The starting design was an 87-residue minibinder that laid two helices against translation initiation factor IF-3 from an uncultured Oscillibacter sp. (the target sequence may cover just one domain). Every structure and outcome described here reflects how a structure prediction model saw the interface, and none was measured in a laboratory.

Target sequence: MNYGKFRFEQSKREKEARKNQHVVEIKEIRMSPGIDIGDFNTKLKNAQKFIAEGNRVKVSVRFRGREMAHTDIGRTLLKRFAEQCAETAALDKDAKLEGRMMSIFLSPKTGK

Starting binder sequence: NRLLEAIFDYINAFSDLLDQLEDIEDDIDDIRDSVREAEELSDRTRRQLLNKIDILLNSVKNAIKDVRNIMKFLREAYQAAKEEASQ

Here is the predicted structure of the unmutated complex.
Amino acid sequence: MNYGKFRFEQSKREKEARKNQHVVEIKEIRMSPGIDIGDFNTKLKNAQKFIAEGNRVKVSVRFRGREMAHTDIGRTLLKRFAEQCAETAALDKDAKLEGRMMSIFLSPKTGK
Amino acid sequence: NRLLEAIFDYINAFSDLLDQLEDIEDDIDDIRDSVREAEELSDRTRRQLLNKIDILLNSVKNAIKDVRNIMKFLREAYQAAKEEASQ
Repeated sequence: MNYGKFRFEQSKREKEARKNQHVVEIKEIRMSPGIDIGDFNTKLKNAQKFIAEGNRVKVSVRFRGREMAHTDIGRTLLKRFAEQCAETAALDKDAKLEGRMMSIFLSPKTGK
Repeated sequence: NRLLEAIFDYINAFSDLLDQLEDIEDDIDDIRDSVREAEELSDRTRRQLLNKIDILLNSVKNAIKDVRNIMKFLREAYQAAKEEASQ
């Protein structure tokens, strides 16, 4: 007779336990060093949307082996990307090259 | 505007496909480097494998080119629809 109530309370307790383990979600956006302006603007629009929704955004440039001689191009791209998001997002970390990936992180500005 | 949203959703879908194709291209490049460096392969076997890898790499590069062309067309269509909606 009380079996249904027991399963409902068990499910509720499992849901509350999951709620207490909050994982920060980071949206990821990737570019190639040779990205054209159309693709760049598409990715920028998506990043601005994610930021407006309150998400952190990881923006990355992935280099192929032959492109590793020109990593400054990626740094310039990431700087431009961050500058165009600057009204709504703060740059959490300067661009860092790890292996073939150069990344920055953008967080929503929590202002009034 | 429902048309503008639909076009932009297609642009995003092809952008995701492009990212996946570029990952596949990078993986194929890594495989090619491994074949070039493999000391256990005879020169003949290495040459045969590199030829096959280059054919596969070319196919992926053509797919990337096609996806980029589709995206260019969709962005032009988006801009045209946007200008028409503002009249």

Along binder helix 1, F8 rested against target K45 and N12 hydrogen-bonded to target N46. An acidic stretch followed, forming salt bridges with the target's basic residues: binder D19 with K43, D23 with R30, E25 with R64, D26 with R62 and R64, and D30 with R100. D19 also made a backbone hydrogen bond with target R30. On helix 2, binder R75 lay over target G38 and paired with target D39, while Y78 hydrogen-bonded to target K45.

Each mutant was made from, and compared with, the best design so far, called the baseline. All mutations were in the binder.

The first mutant, I11L, raised computed binding. Leucine only grazed target T42, as isoleucine had, so its own contacts did not explain the gain. A small shift of the helix may have helped, since binder S15 gained a hydrogen bond to target K43, N12 settled against target N46, and D26 switched a salt bridge from target R64 to R100. I11L became the baseline.

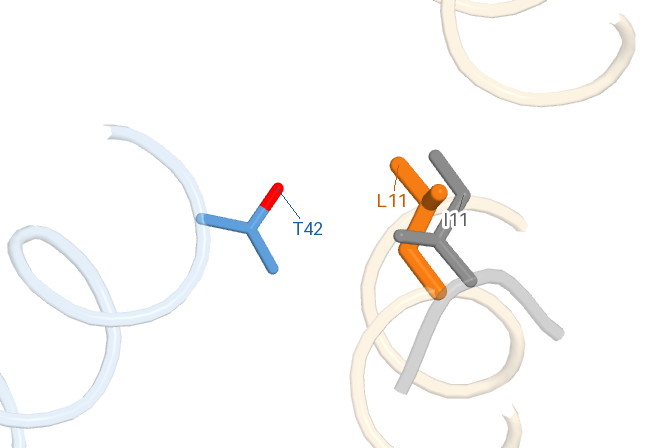
I11L beside target T42, with the old side chain in gray, the new one in orange and the target in blue. The close-ups each come from a single predicted structure, whose polar contacts are dashed; the text follows the consensus of the predictions, so the two can differ.

With L18R+D23F, computed binding fell sharply. Binder L18 had brushed target D39, and D23 had formed salt bridges with target R30 and R62. The mutant could not be placed reliably on the target. Phenylalanine cannot balance the charge of those arginines, which offered one explanation, although the added positive charge at position 18 might also have hurt.

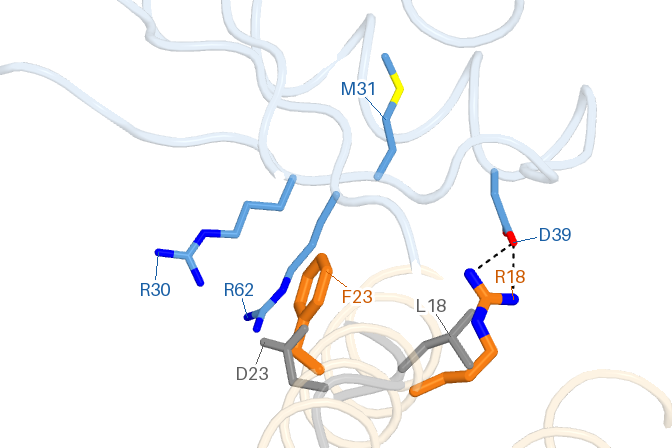
L18R+D23F with target R30, M31, D39 and R62.

L11E+D30A also sent computed binding far down, and no dependable bound structure emerged. It put a charge where leucine had lightly met target T42 and removed the carboxylate that paired with target R100. Either change could have been responsible.

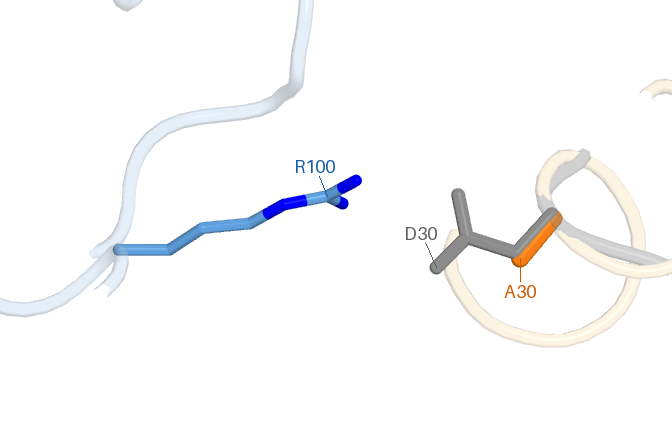
D30A near target R100, with the mutant laid onto the baseline's pose.

The single mutation R75A caused a large drop in computed binding. In the baseline, this arginine covered target G38 and formed a salt bridge with target D36; with alanine, the binder's placement became uncertain. Glycine leaves an open patch on a helix surface, and alanine was probably too short to cover it.

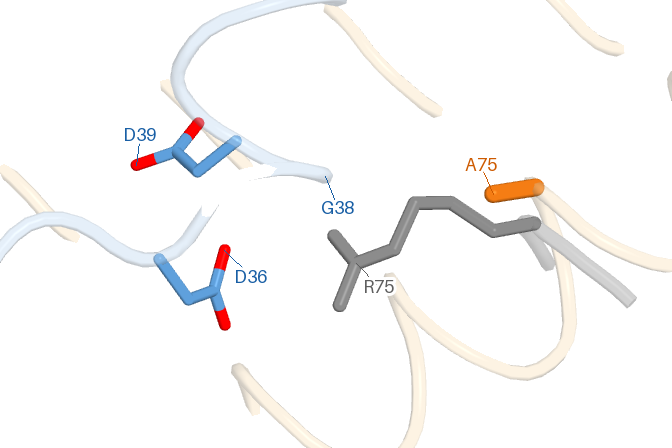
R75A opposite target D36, G38 and D39.

Computed binding went down for L18R+D30W, which had no well-defined docking position. Arginine replaced the leucine near target D39, and tryptophan replaced the acidic partner of target R100. Both changes made helix 1 less negative, plausibly a disadvantage against so basic a surface.

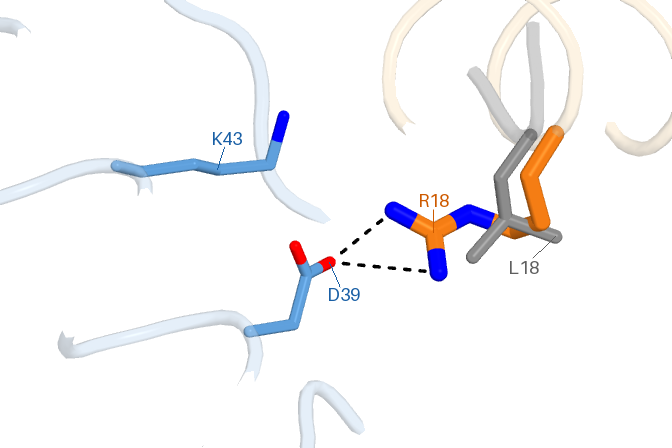
L18R near target D39 and K43.

For N12L+D29E, computed binding went up. Leucine gave up the hydrogen bond to target N46 but still lay against that residue. Binder D29 had lacked a steady partner, whereas glutamate, longer by one methylene group, formed a salt bridge with target R64. The extra reach was a likely benefit, though neither mutation was tested alone. Both joined I11L in the baseline.

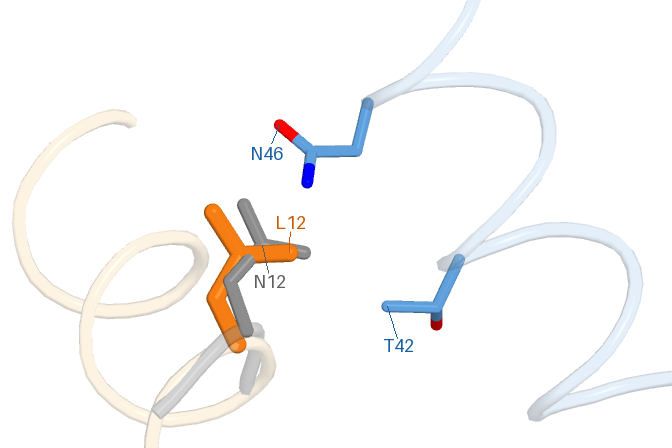
N12L alongside target T42 and N46.

D19I+E22Y lowered computed binding greatly and left the arrangement of the complex unresolved. Binder D19 had supplied a salt bridge to target K43 and a backbone hydrogen bond with target R30, while E22 had only skimmed target S32. Losing the aspartate seemed the likelier cause, but the bulky tyrosine could not be excluded.

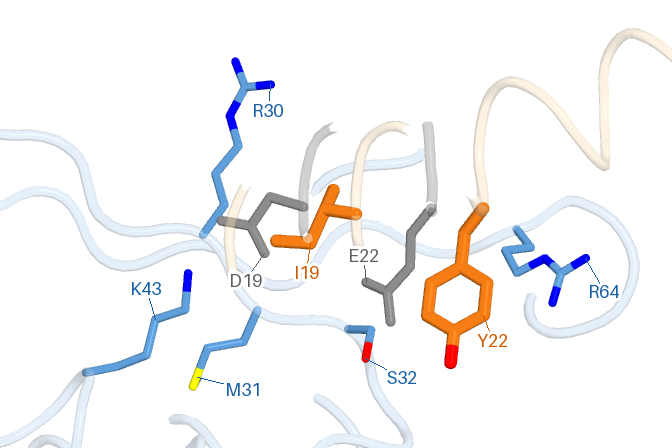
D19I+E22Y among target R30, M31, S32, K43 and R64.

A steep fall in computed binding followed F8D+E22H. Binder F8 had lain across target T42 and K45; aspartate made a salt bridge with K45 instead, and H22 found no steady partner. Binder R75 gained hydrogen bonds to target G38 and T42, but D26 and D30 lost target R100, and M71 came away from target D39. The new polar contacts apparently could not make up for the lost packing and salt bridges.

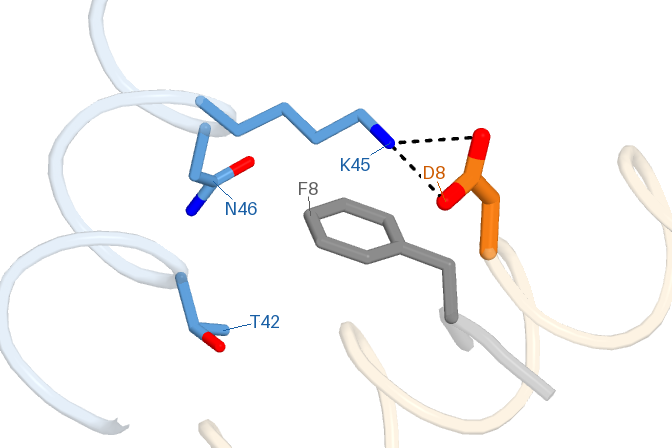
F8D facing target T42, K45 and N46.

With A6K+S15A, computed binding dropped a long way, and the predicted placement was unreliable. Binder A6 had made no lasting contact, whereas S15 had hydrogen-bonded to target D39 and K43. Alanine lacks the serine hydroxyl, making that loss the more direct explanation, although the added lysine may have contributed.

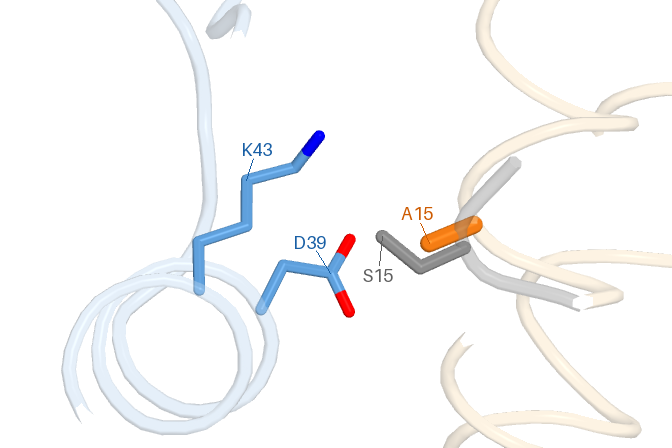
S15A next to target D39 and K43.

E25L+Y78F brought computed binding down. Leucine could not keep the salt bridge to target R64, nor phenylalanine the hydrogen bond to target K45, and each retained only a glancing contact. Binder D26 also lost its pairing with target R100. Nonpolar groups appeared to be poor substitutes at one or both of the mutated sites.

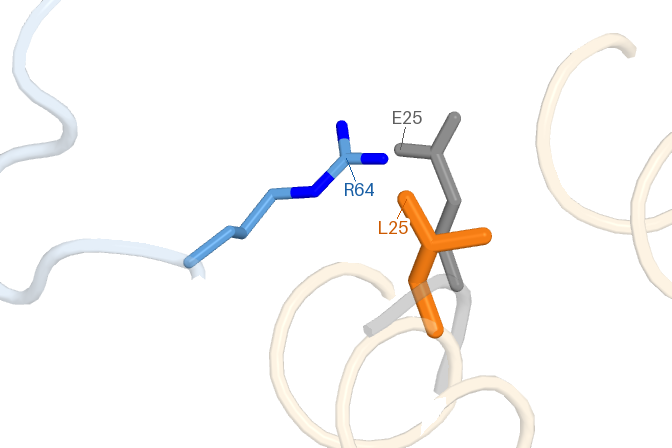
E25L beside target R64.

Computed binding declined steeply with L12H+E25K, for which no trustworthy complex was obtained. Histidine put a polar ring where leucine had rested on target N46. Lysine reversed the charge facing target R64, probably turning an attraction into a repulsion, but the two effects could not be separated.

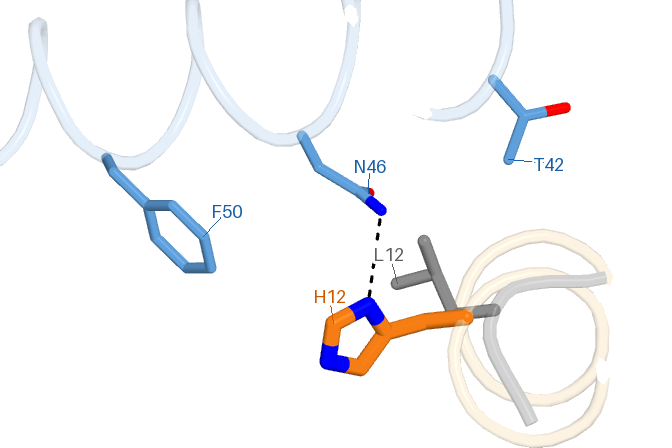
L12H with target T42, N46 and F50.

R32E+R75W moved computed binding up. Binder R32 had no steady partner, but glutamate formed a salt bridge with target R66. Tryptophan covered target G38, as arginine had, and extended to target N41. Set beside R75A, this suggested that position 75 needed bulk more than positive charge. Elsewhere, binder L18 settled against target D39, E29 settled against target R66, and E22 hydrogen-bonded to target S32, while S15 lost its bond to target K43. Both mutations entered the baseline, their individual shares unknown.

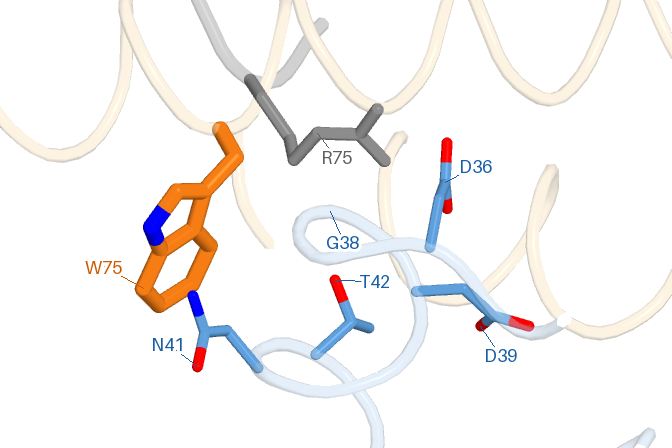
R75W opposite target D36, G38, D39, N41 and T42.

With E22T+D26G, computed binding rose. The local contacts did not account for this: position 22 lost its hydrogen bond to target S32, and position 26 its salt bridge to target R62, leaving threonine just touching target R30 and R64, and glycine just touching R64. Smaller residues may have let the binder seat differently, because S15 regained target K43, E29 added a backbone hydrogen bond with target R66, and R68 bonded to the backbone of target G34. Binder K61 also no longer sat close to the like-charged target R64. The pair was carried forward.

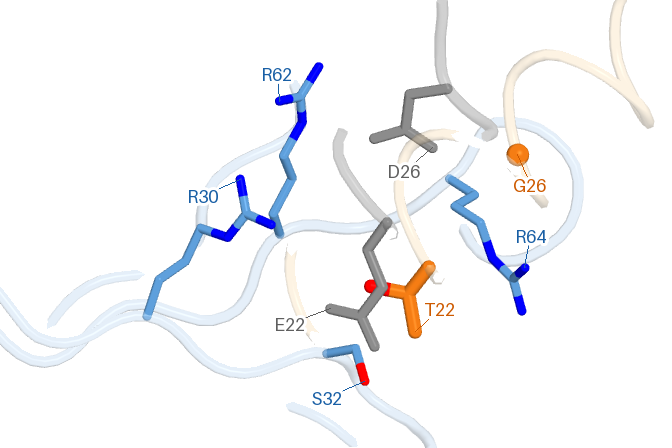
E22T+D26G among target R30, S32, R62 and R64.

L12I+D19A cut computed binding heavily and left the docking in doubt. Isoleucine altered the shape presented to target N46, while alanine removed the charge paired with target K43. Binder D19 had sat near the like-charged target D39, but any relief from that repulsion was evidently outweighed.

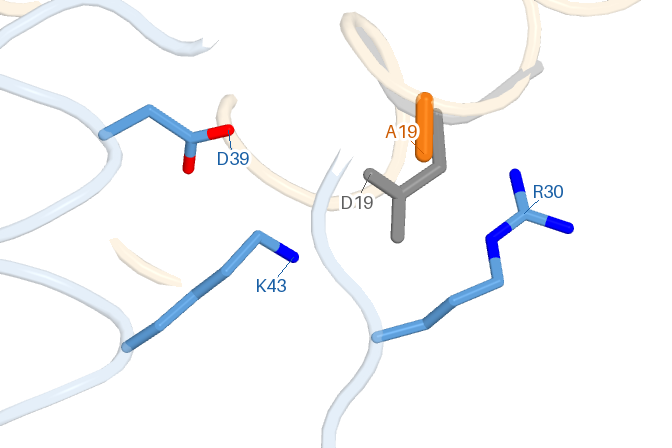
D19A near target R30, D39 and K43, with the mutant superimposed on the baseline's pose.

For L11V+S15A, computed binding was far lower, with no clear bound position. Valine shortened the side chain near target T42, and alanine again removed the hydroxyl that served target D39 and K43. This strengthened the case for serine without proving it, since valine also favors helices less than leucine does.

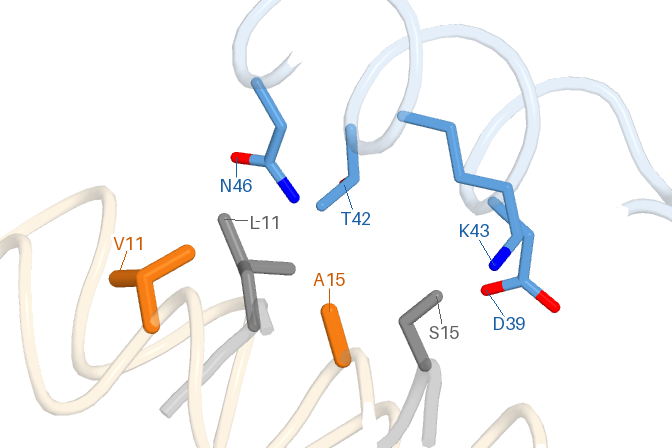
L11V+S15A alongside target D39, T42, K43 and N46.

L11V+E29Q produced a large decrease in computed binding. Glutamine still lay against target R66 but lost glutamate's salt bridges to target R64 and R66, along with the backbone hydrogen bond. Valine met target T42 more fully than leucine had, yet binder F8 and M71 both lost their packing there. The missing charge and the rearranged packing were both plausible causes.

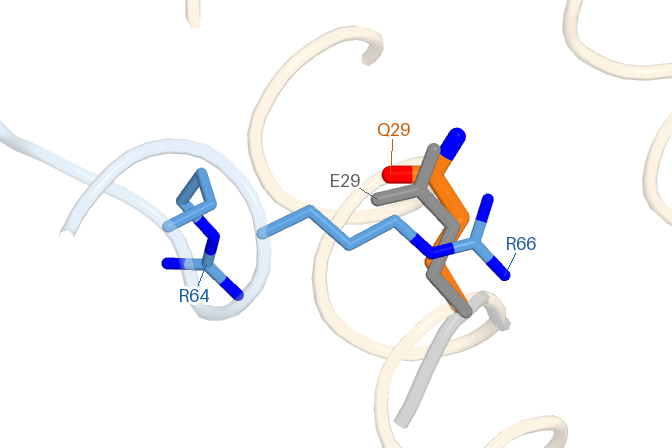
E29Q facing target R64 and R66.

Computed binding plunged with G26P+R68N, and the binder could not be positioned with confidence. Proline, replacing the glycine near target R64, lacks a backbone NH and may have distorted helix 1. Asparagine replaced an arginine that had bonded to the backbone of target G34 and paired with target D36.

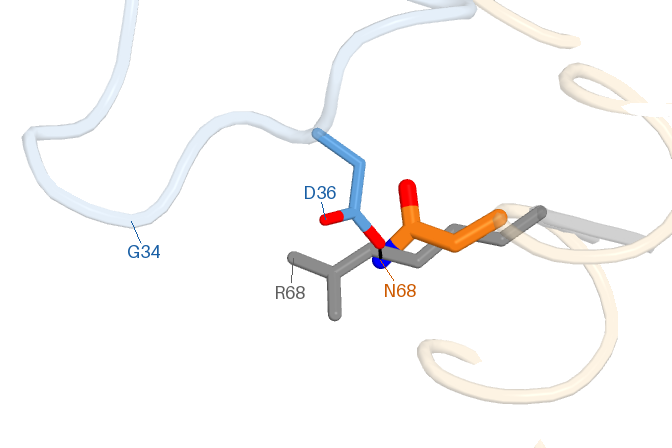
R68N near target G34 and D36.

L11Q+R68N likewise drove computed binding far down. The short, neutral asparagine scarcely reached target D36 and lost the bond to target G34. Glutamine rested on target T42, but binder F8 lost that contact, and the backbone hydrogen bonds of E29 with target R66 and W75 with target G38 disappeared. Arginine's length and charge probably mattered, though position 11 may have shared the cost.

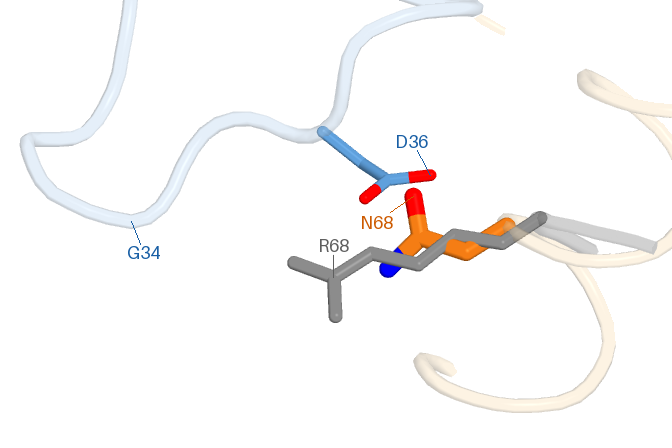
R68N in this mutant, shown with target G34 and D36.

With L18F+D19Q, computed binding went down sharply and no reliable interface remained. Phenylalanine enlarged a side chain already lying against target D39 and may have crowded it. Glutamine can form hydrogen bonds but cannot replace a salt bridge to target K43, so the result was consistent with a need for negative charge at position 19.

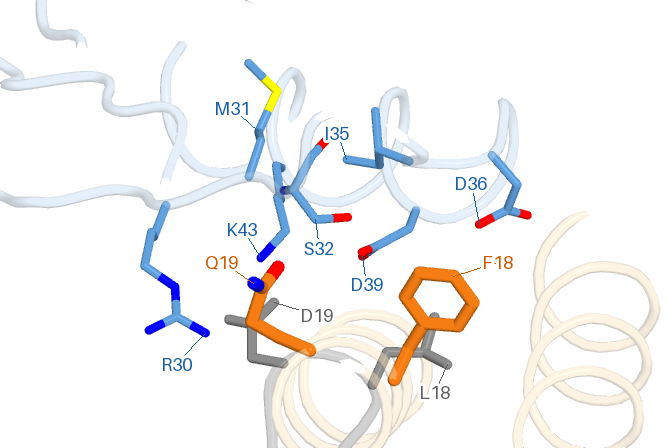
L18F+D19Q laid onto the baseline's pose, with target residues including R30, D36, D39 and K43.

The best design overall was the baseline established by E22T+D26G, which carried I11L+N12L+E22T+D26G+D29E+R32E+R75W. Its computed binding was far above that of the starting design, and its interface was predicted with confidence.

Final binder sequence: NRLLEAIFDYLLAFSDLLDQLTDIEGDIEDIEDSVREAEELSDRTRRQLLNKIDILLNSVKNAIKDVRNIMKFLWEAYQAAKEEASQ

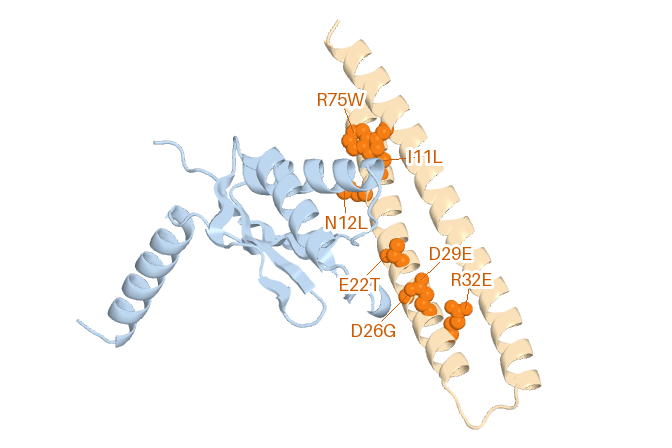
The final complex, with the target in pale blue, the binder in pale orange and the side chains that differ from the start as orange spheres.

Taken together, the predictions favored a binder whose first helix placed acids within reach of the target's basic side chains: D19 for target K43, D23 for R30, E25 and E29 for R64, and E29, E32 and D33 for R66. Placement seemed to matter more than total charge, since small neutral residues at binder positions 22 and 26 together raised computed binding. The same helix offered a small hydroxyl, S15, to target D39 and K43, and the nonpolar F8, L12 and L18 to the target helix running through D39, T42, K45 and N46. Leucine was preferred to isoleucine at binder position 11.

On helix 2, the predictions favored a long, positive side chain at position 68 for target G34 and D36, and a large one at 75, such as tryptophan, to cover target G38, N41 and T42. Binder M71 added packing against target D39 and T42, and Y78 a hydrogen bond to target K45.

The predictions disfavored shrinking binder position 75 to alanine, the only harmful change tested alone. On the less direct evidence of paired mutations, they also argued against removing the acids at 19, 23, 25, 29 or 30, giving up F8, S15 or R68, enlarging L18, and putting proline inside helix 1.